Researcher: Which surface of the target does this nanobody cover?

Modeller: Mostly beta strands, with adjoining loops, on coenzyme PQQ synthesis protein D (PqqD) from Cyanobacteriota, possibly one domain of the protein.

Researcher: Here is the target sequence: MLTKLSSSENLSVVASREQICSELQGEVVILDIKSGAYYGLNQVGASIWNFIQSPKTIQEIQDAILAEYEVAAEVCKLDISALLEDLAAKGLIEIKNEVSA

And here is the starting nanobody: EVQLVESGGGLVQPGRSLTLSCAASGFTISDYIMGWYRQAPGKQRELVAAIIRGNTGYADSVKGRFTISRDNAKNSIYLQMNSLRPEDTALYYCARLPLPGRGGEEVWGQGTQVTVSS

The predicted pose of the binder on its target:
């Protein structure tokens, strides 16, 4: 079961270390070797992917994207959440809860 | 017309080596993610090795023993399998994955059987 990413700023997100990726035909493609999942990323998605090669909170991701791109904060939040949920469903990221108790 | 044809499978003793080949037609392999998958009896198909451009990746179970390579002149990929174990027994498939932004479909070969018998 995936953790709801849009509702928890305590979550830490990091890319799984067992992928290969490269630019093909103007987009970044990722292949996770363990699961066999693959995914294509547009420019903003590629920036997020590069940023989460080390652990980041959702808030840190939002701040980085808003600093780099001209996007509305509400749209940015929804787009980041949707992307991270999709990547998690494909096993391409690890989601770590901060200590809750 | 897009086609992948695997070859090189067979019965081998543990510890021996085997080279699988996959010849592609109808497309240029260097423009795609190419991979070797395997399906052992009673298990789901799993990715064994993949190549994107010059980047290669391997499943933990085969790291250090298997090597994927590509020959653009022959429009082919290969899987060199060293130090084979009975657990490597499976039907091995060559695959082309679609480009996510451009669409297309996965292309699979028919598979070549590798059997490692003790």
């Amino acid at each position: 079961m995936l953790t709801k990413l849009s509702s928890s700023e305590n979550l830490s997100v990091v890319a799984s270390r067992e992928q290969i990726c490269s630019e093909l035909q103007g987009e970044v493609v990722i292949l996770d070797i363990k699961s066999g999942a693959y995914y294509g990323l547009n420019q903003v998605g590629a920036s997020i992917w590069n940023f989460i090669q080390s652990p980041k909170t959702i808030q840190e991701i939002q701040d980085a994207i808003l600093a780099e791109y001209e996007v509305a904060a509400e749209v940015c939040k929804l787009d980041i959440s949707a992307l991270l949920e999709d990547l998690a469903a494909k096993g391409l990221i690890e989601i770590k809860n901060e200590v809750s108790a | 017309e897009v086609q992948l044809v695997e070859s090189g499978g067979g019965l081998v003793q543990p510890g021996r080596s085997l080279t699988l080949s996959c010849a592609a037609s109808g497309f240029t392999i260097s423009d795609y993610i190419m991979g070797w998958y395997r399906q052992a009896p009673g298990k789901q198909r799993e990715l064994v090795a993949a190549i994107i451009r010059g980047n290669t990746g391997y499943a933990d179970s085969v790291k250090g023993r298997f090597t994927i390579s590509r020959d653009n002149a022959k429009n082919s990929i290969y899987l060199q399998m060293n130090s084979l174990r009975p657990e490597d027994t499976a039907l091995y498939y060559c695959a082309r994955l679609p480009l996510p932004g451009r669409g297309g479909e996965e292309v699979w070969g028919q598979g070549t059987q590798v059997t490692v018998s003790s």

Numbering runs sequentially along each chain, with no antibody scheme. How are replacements judged?

Modeller: Each round is compared with the running best. Every structure and outcome is a computer prediction, with nothing measured in a lab.

Researcher: The first replacement is A50L in the binder's CDR2, where alanine grazes target I20, L31 and I33. What happens?

Modeller: Predicted affinity decreases, so the starting design stays. The variant has no reliable placement on the target. Leucine may be too bulky for this spot.

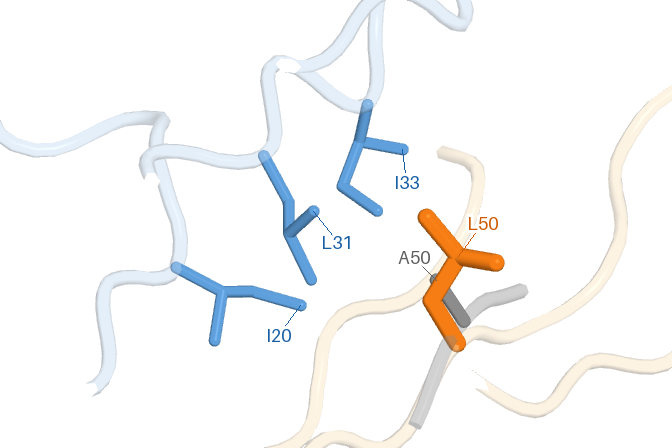
A50L beside target I20, L31 and I33, with the old side chain gray, the new one orange and target residues blue. The close-ups each come from a single predicted structure, whose polar contacts are dashed; the description keeps to bonds found in a majority of the models.

Researcher: What about L99Y in CDR3? The leucine rests against target L24.

Modeller: Predicted affinity increases, and this becomes the running best. Y99 hydrogen bonds to target S22 and lies against S22, E23, L24, E27, V28 and V29. Binder D31 gains target L24, and binder I33 gains I20 and C21, although binder R53, N55 and P100 lose contacts. The broad ring probably covers these strands more fully than leucine can.

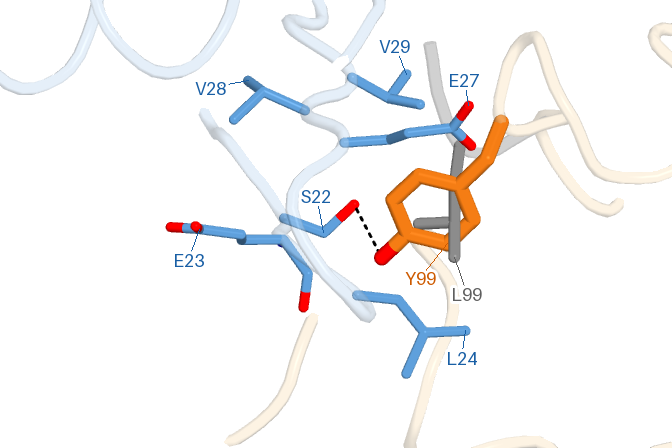
L99Y with target S22, E23, L24, E27, V28 and V29, the old binder laid onto the new pose.

Researcher: With Y99 carried forward, how does Y58V fare? This CDR2 tyrosine only brushes target I33.

Modeller: Computed binding goes down sharply, leaving no dependable pose. So light a contact doesn't explain that; the ring might support the binder's own surface.

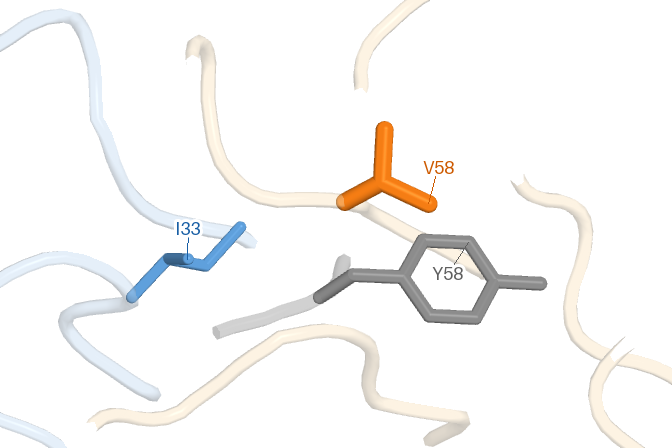
Y58V next to target I33.

Researcher: Next come I33S, P100L and R102I together. Binder I33, in CDR1, contacts target I20, C21, S22, V29 and L31. In CDR3, P100 meets target E27, G40 and L41, while R102 touches L24 and hydrogen bonds to Q25.

Modeller: The variant is predicted to bind far worse, and its position is uncertain. It gives up a hydrophobic side chain, a rigid proline and a hydrogen bond donor at once, and any of these could matter.

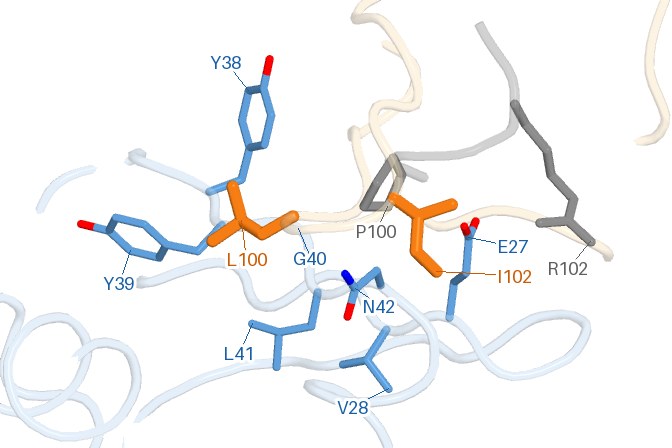
P100L and R102I laid onto the earlier pose, near target E27, Y38, G40 and L41.

Researcher: And L97I, Y99V and E106F, all in CDR3? L97 contacts target L31 and Y38, Y99 covers the patch around S22, and E106 leans on Y38 and hydrogen bonds to it.

Modeller: Predicted affinity decreases greatly. I97 keeps both contacts, F106 touches target Y38 without the hydrogen bond, and V99 reaches only V29. The shrunken coverage at binder position 99 is a plausible cause, though this round doesn't isolate it.

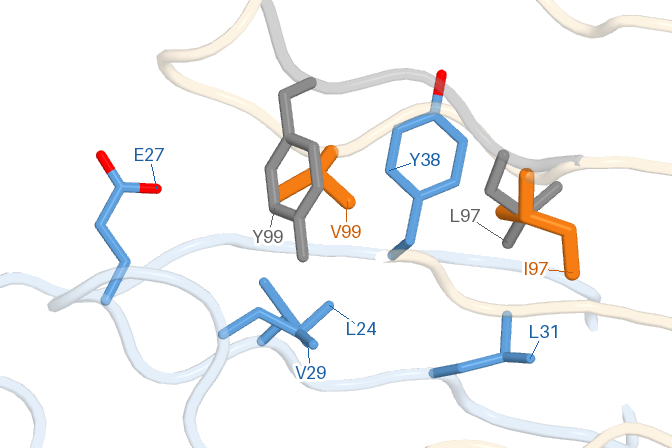
Y99V and L97I with target L24, E27, V29, L31 and Y38, the old binder laid onto the new pose.

Researcher: What does I52L do? That CDR2 isoleucine sits against target I20 and S22.

Modeller: It sends computed binding far down, and no trustworthy complex emerges. Leucine is the same size but branches farther from the backbone, so shape seems to matter here beyond hydrophobicity.

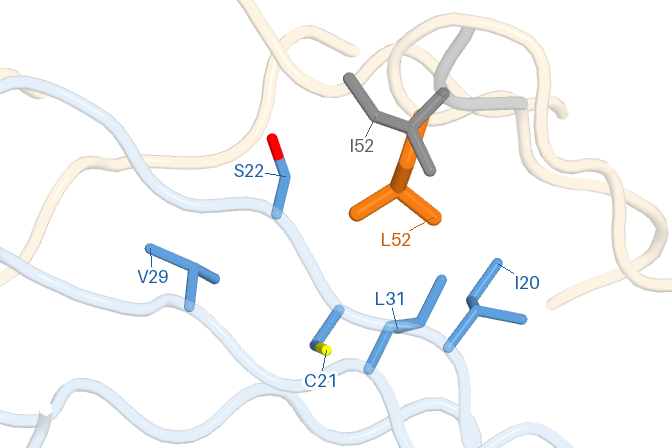
I52L among target I20, C21, S22, V29 and L31.

Researcher: Then E106A, replacing the CDR3 glutamate that touches and hydrogen bonds to target Y38?

Modeller: That design is predicted to bind much worse and cannot be placed reliably. Alanine's side chain cannot hydrogen bond and is probably too short to cover the ring. This round cannot separate those losses.

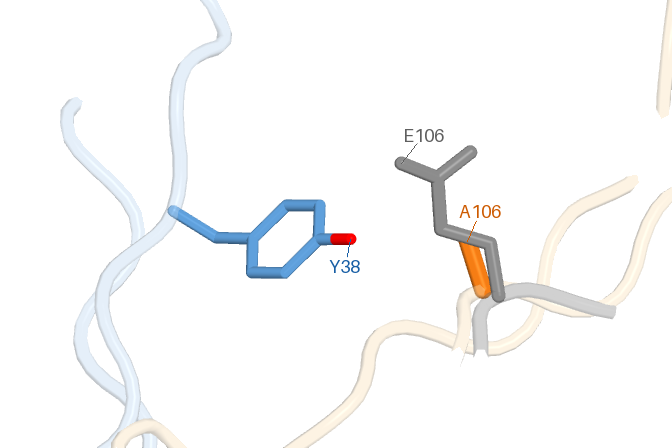
E106A laid onto the earlier pose, beside target Y38.

Researcher: Consider G57W, Y99R and G101R. G57 in CDR2 skims target I20 and I33. In CDR3, Y99 spans the S22 patch and the G101 backbone hydrogen bonds to target E27.

Modeller: There is a large decrease in predicted affinity, with no clear pose to inspect. Bulky residues in place of glycines could crowd the interface or strain the backbone, and the aromatic ring at 99 is gone too.

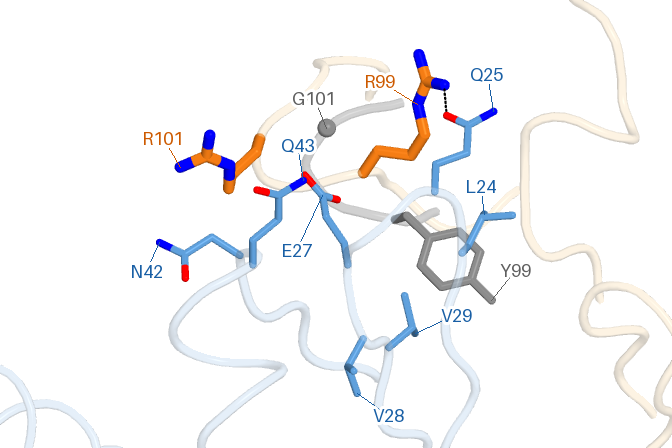
Y99R and G101R near target L24, Q25, E27 and V29.

Researcher: How about L97E, P100L and E106Q in CDR3? L97 and E106 both meet target Y38, L97 also meets L31, and P100 touches E27, G40 and L41.

Modeller: Computed binding goes down steeply, and the arrangement is unresolved. A charge against hydrophobic surface may be costly, as may a loop loosened by losing proline, but their shares are unknown.

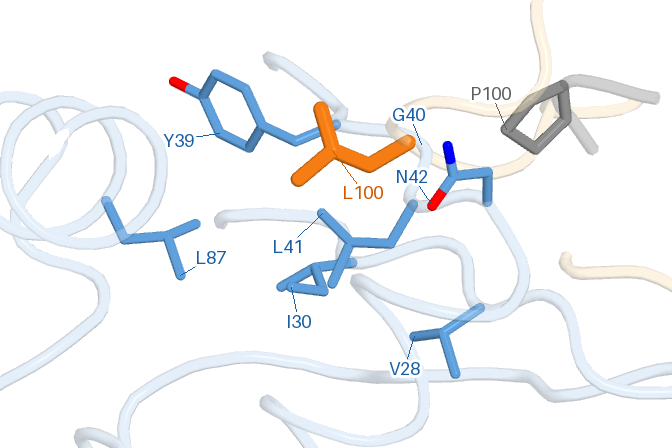
P100L laid onto the earlier pose, near target V28, Y39, G40 and L41.

Researcher: Now N55K, Y58H and Y99R. In CDR2, N55 lightly touches target I20 and Y58 target I33, while Y99 has its broad contact around S22.

Modeller: This combination is predicted to bind far worse. K55 hydrogen bonds to the target's C21 backbone, H58 still grazes I33, and R99 hydrogen bonds to Q25 but loses the tyrosine's packing. New hydrogen bonds apparently don't make up for lost surface contact.

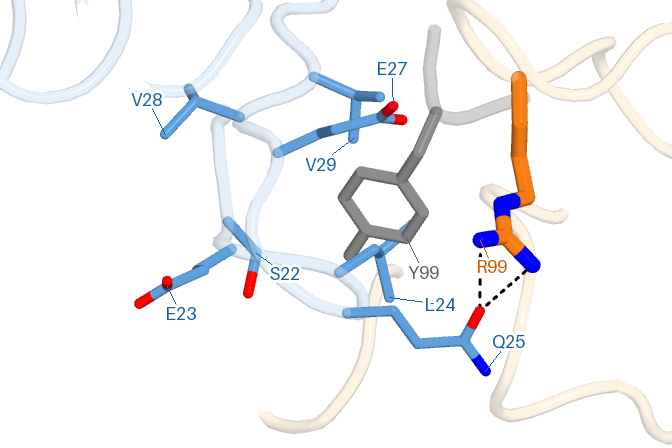
Y99R with target S22, L24, Q25, E27 and V29.

Researcher: What of A50Q, R53Y and R102S? In CDR2, A50 just reaches target I20 and L31, and R53 just reaches E23. R102 lies along target L24 and Q25, hydrogen bonding to the latter.

Modeller: Predicted affinity decreases heavily, without a credible pose. Glutamine may crowd position 50, as suspected for leucine, and serine may be too short to cover target L24.

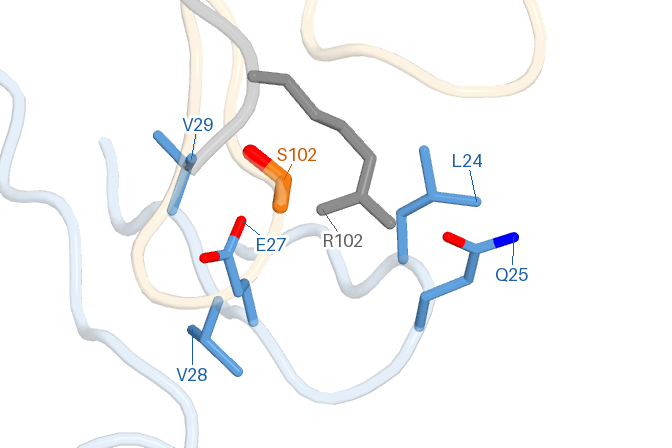
R102S laid onto the earlier pose, near target L24, Q25 and E27.

Researcher: And R102K alone, at that same contact with target L24 and Q25?

Modeller: Computed binding goes down a long way, and the binder's placement is unsure. Lysine keeps the positive charge, so charge alone seems insufficient here. The contacts don't explain the size of the drop.

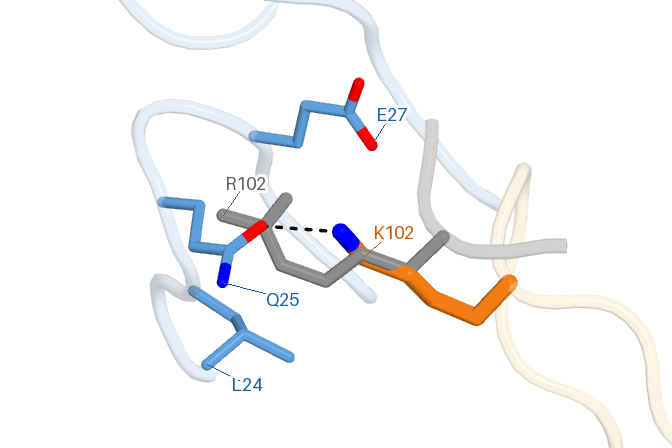
R102K beside target L24, Q25 and E27.

Researcher: Y99S exchanges one hydroxyl side chain for another, where tyrosine bonds to target S22 and covers its neighbours. What follows?

Modeller: It is predicted to bind worse. S99 makes only glancing contact with target V29, binder P100 shifts from G40 and L41 to V29, and binder D60 sits near the like-charged target E18. Serine presumably lacks the ring's reach and area.

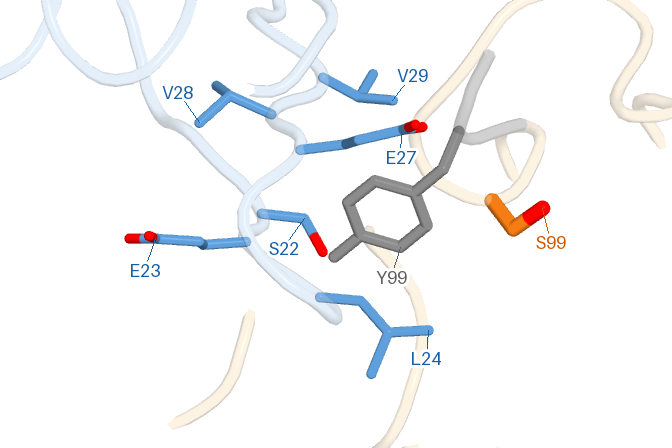
Y99S with target S22, E23, L24, E27, V28 and V29.

Researcher: Take I52L, G57K and P100V. In CDR2, I52 contacts target I20 and S22, and G57 skims I20 and I33. P100 in CDR3 meets target E27, G40 and L41.

Modeller: Predicted affinity decreases sharply. L52 keeps its partners and K57 settles against target I20 and I33, but V100 retains only G40, and binder Y99 loses E27 and V28. I52L was damaging alone and could suffice, though a shifted CDR3 may contribute.

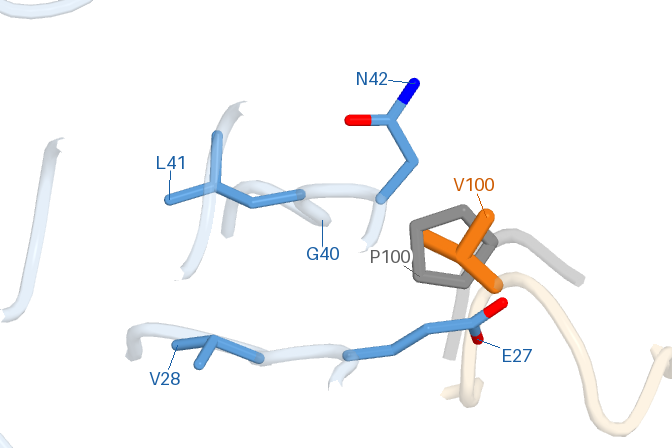
P100V near target E27, G40 and L41.

Researcher: What about Y99F, G101S and R102Y in CDR3? Y99 hydrogen bonds to target S22, the G101 backbone to E27, and R102 to Q25.

Modeller: Computed binding is about unchanged, so the running best stays. F99 keeps the tyrosine's packing without its hydrogen bond. S101 keeps the backbone bond to target E27 and adds another, Y102 contacts L24, Q25 and E27 while bonding to Q25, and the binder's D31 backbone bonds to S22. The ring at 99 may matter more than its hydroxyl, although the gains could mask a loss.

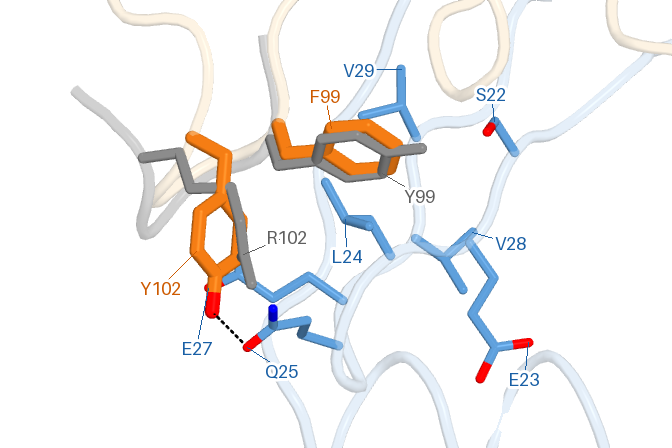
Y99F and R102Y with target S22, L24, Q25, E27 and V29.

Researcher: Next are D31I, G57W and Y58I. D31 in CDR1 rests on target L24. In CDR2, G57 and Y58 both brush target I33, and G57 also I20.

Modeller: The result is predicted to bind much worse, with no settled pose. It echoes earlier losses involving binder positions 57 and 58, perhaps through crowding or a disturbed CDR2, but no replacement is isolated.

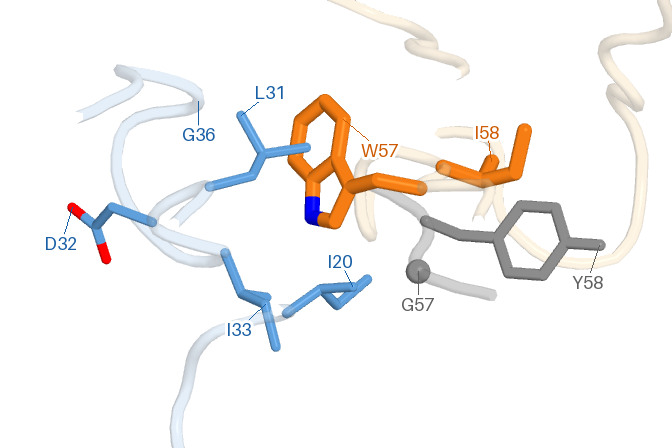
G57W and Y58I near target I20, L31, D32, I33 and G36.

Researcher: How do L97I, R102L and E106V fare in CDR3? L97 touches target L31 and Y38, R102 touches L24 and bonds to Q25, and E106 bonds to Y38.

Modeller: Computed binding goes up, and all three join the running best. I97 and V106 contact target Y38, and L102 lies against L24, Q25 and E27. Both hydrogen bonds disappear, along with some packing elsewhere, while binder P100 gains target V29 and Y38. Well-fitting nonpolar side chains can apparently stand in for those bonds, though no single replacement can take the credit.

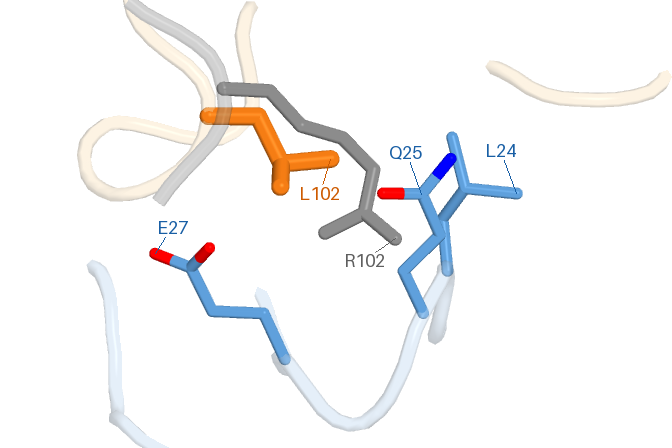
R102L beside target L24, Q25 and E27.

Researcher: From there, what do P98G, Y99S and L102R do? In CDR3, P98 touches target Y38, Y99 covers S22, E23, L24 and V29, and L102 meets L24, Q25 and E27.

Modeller: Predicted affinity decreases greatly, and no reliable complex appears. Y99S was already unfavorable alone, and glycine may additionally loosen the loop.

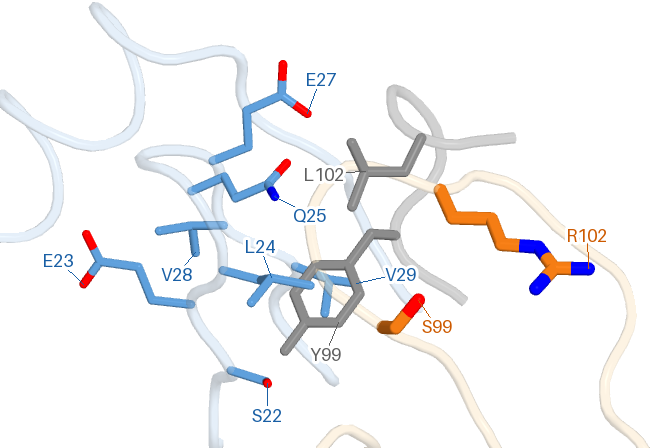
Y99S and L102R with target S22, L24, Q25, E27 and V29.

Researcher: Which design comes out best overall?

Modeller: The one carrying L97I, L99Y, R102L and E106V. It is predicted to bind far better than the start, with moderate confidence in its modelled interface.

Its sequence is: EVQLVESGGGLVQPGRSLTLSCAASGFTISDYIMGWYRQAPGKQRELVAAIIRGNTGYADSVKGRFTISRDNAKNSIYLQMNSLRPEDTALYYCARIPYPGLGGEVVWGQGTQVTVSS

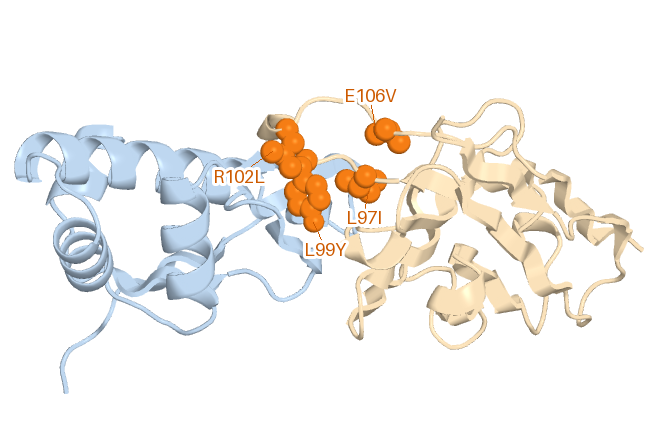
The whole final complex, with the target pale blue, the binder pale orange and side chains that differ from the start as orange spheres.

Researcher: So what does this target want from a binder?

Modeller: The predictions favor a largely nonpolar CDR3 spread over the strands. The clearest preference is an aromatic ring at binder position 99, over target S22, L24 and V29. Binder I97, P98, P100 and V106 gather around target Y38, L102 covers L24 and Q25, and the G101 backbone bonds to E27. The choices at 97, 102 and 106 are supported only as a set.

Outside CDR3, the predictions favor keeping hydrophobic binder I33, L47 and I52 over the target's I20 and L31 patch, with framework Y37 bonding to the target's G36 backbone. On the binder, they argue against small or charged residues at 99, leucine at 50 or 52, valine at 58, lysine at 102 and alanine at 106. Close-fitting shape appears to count for more here than extra hydrogen bonds.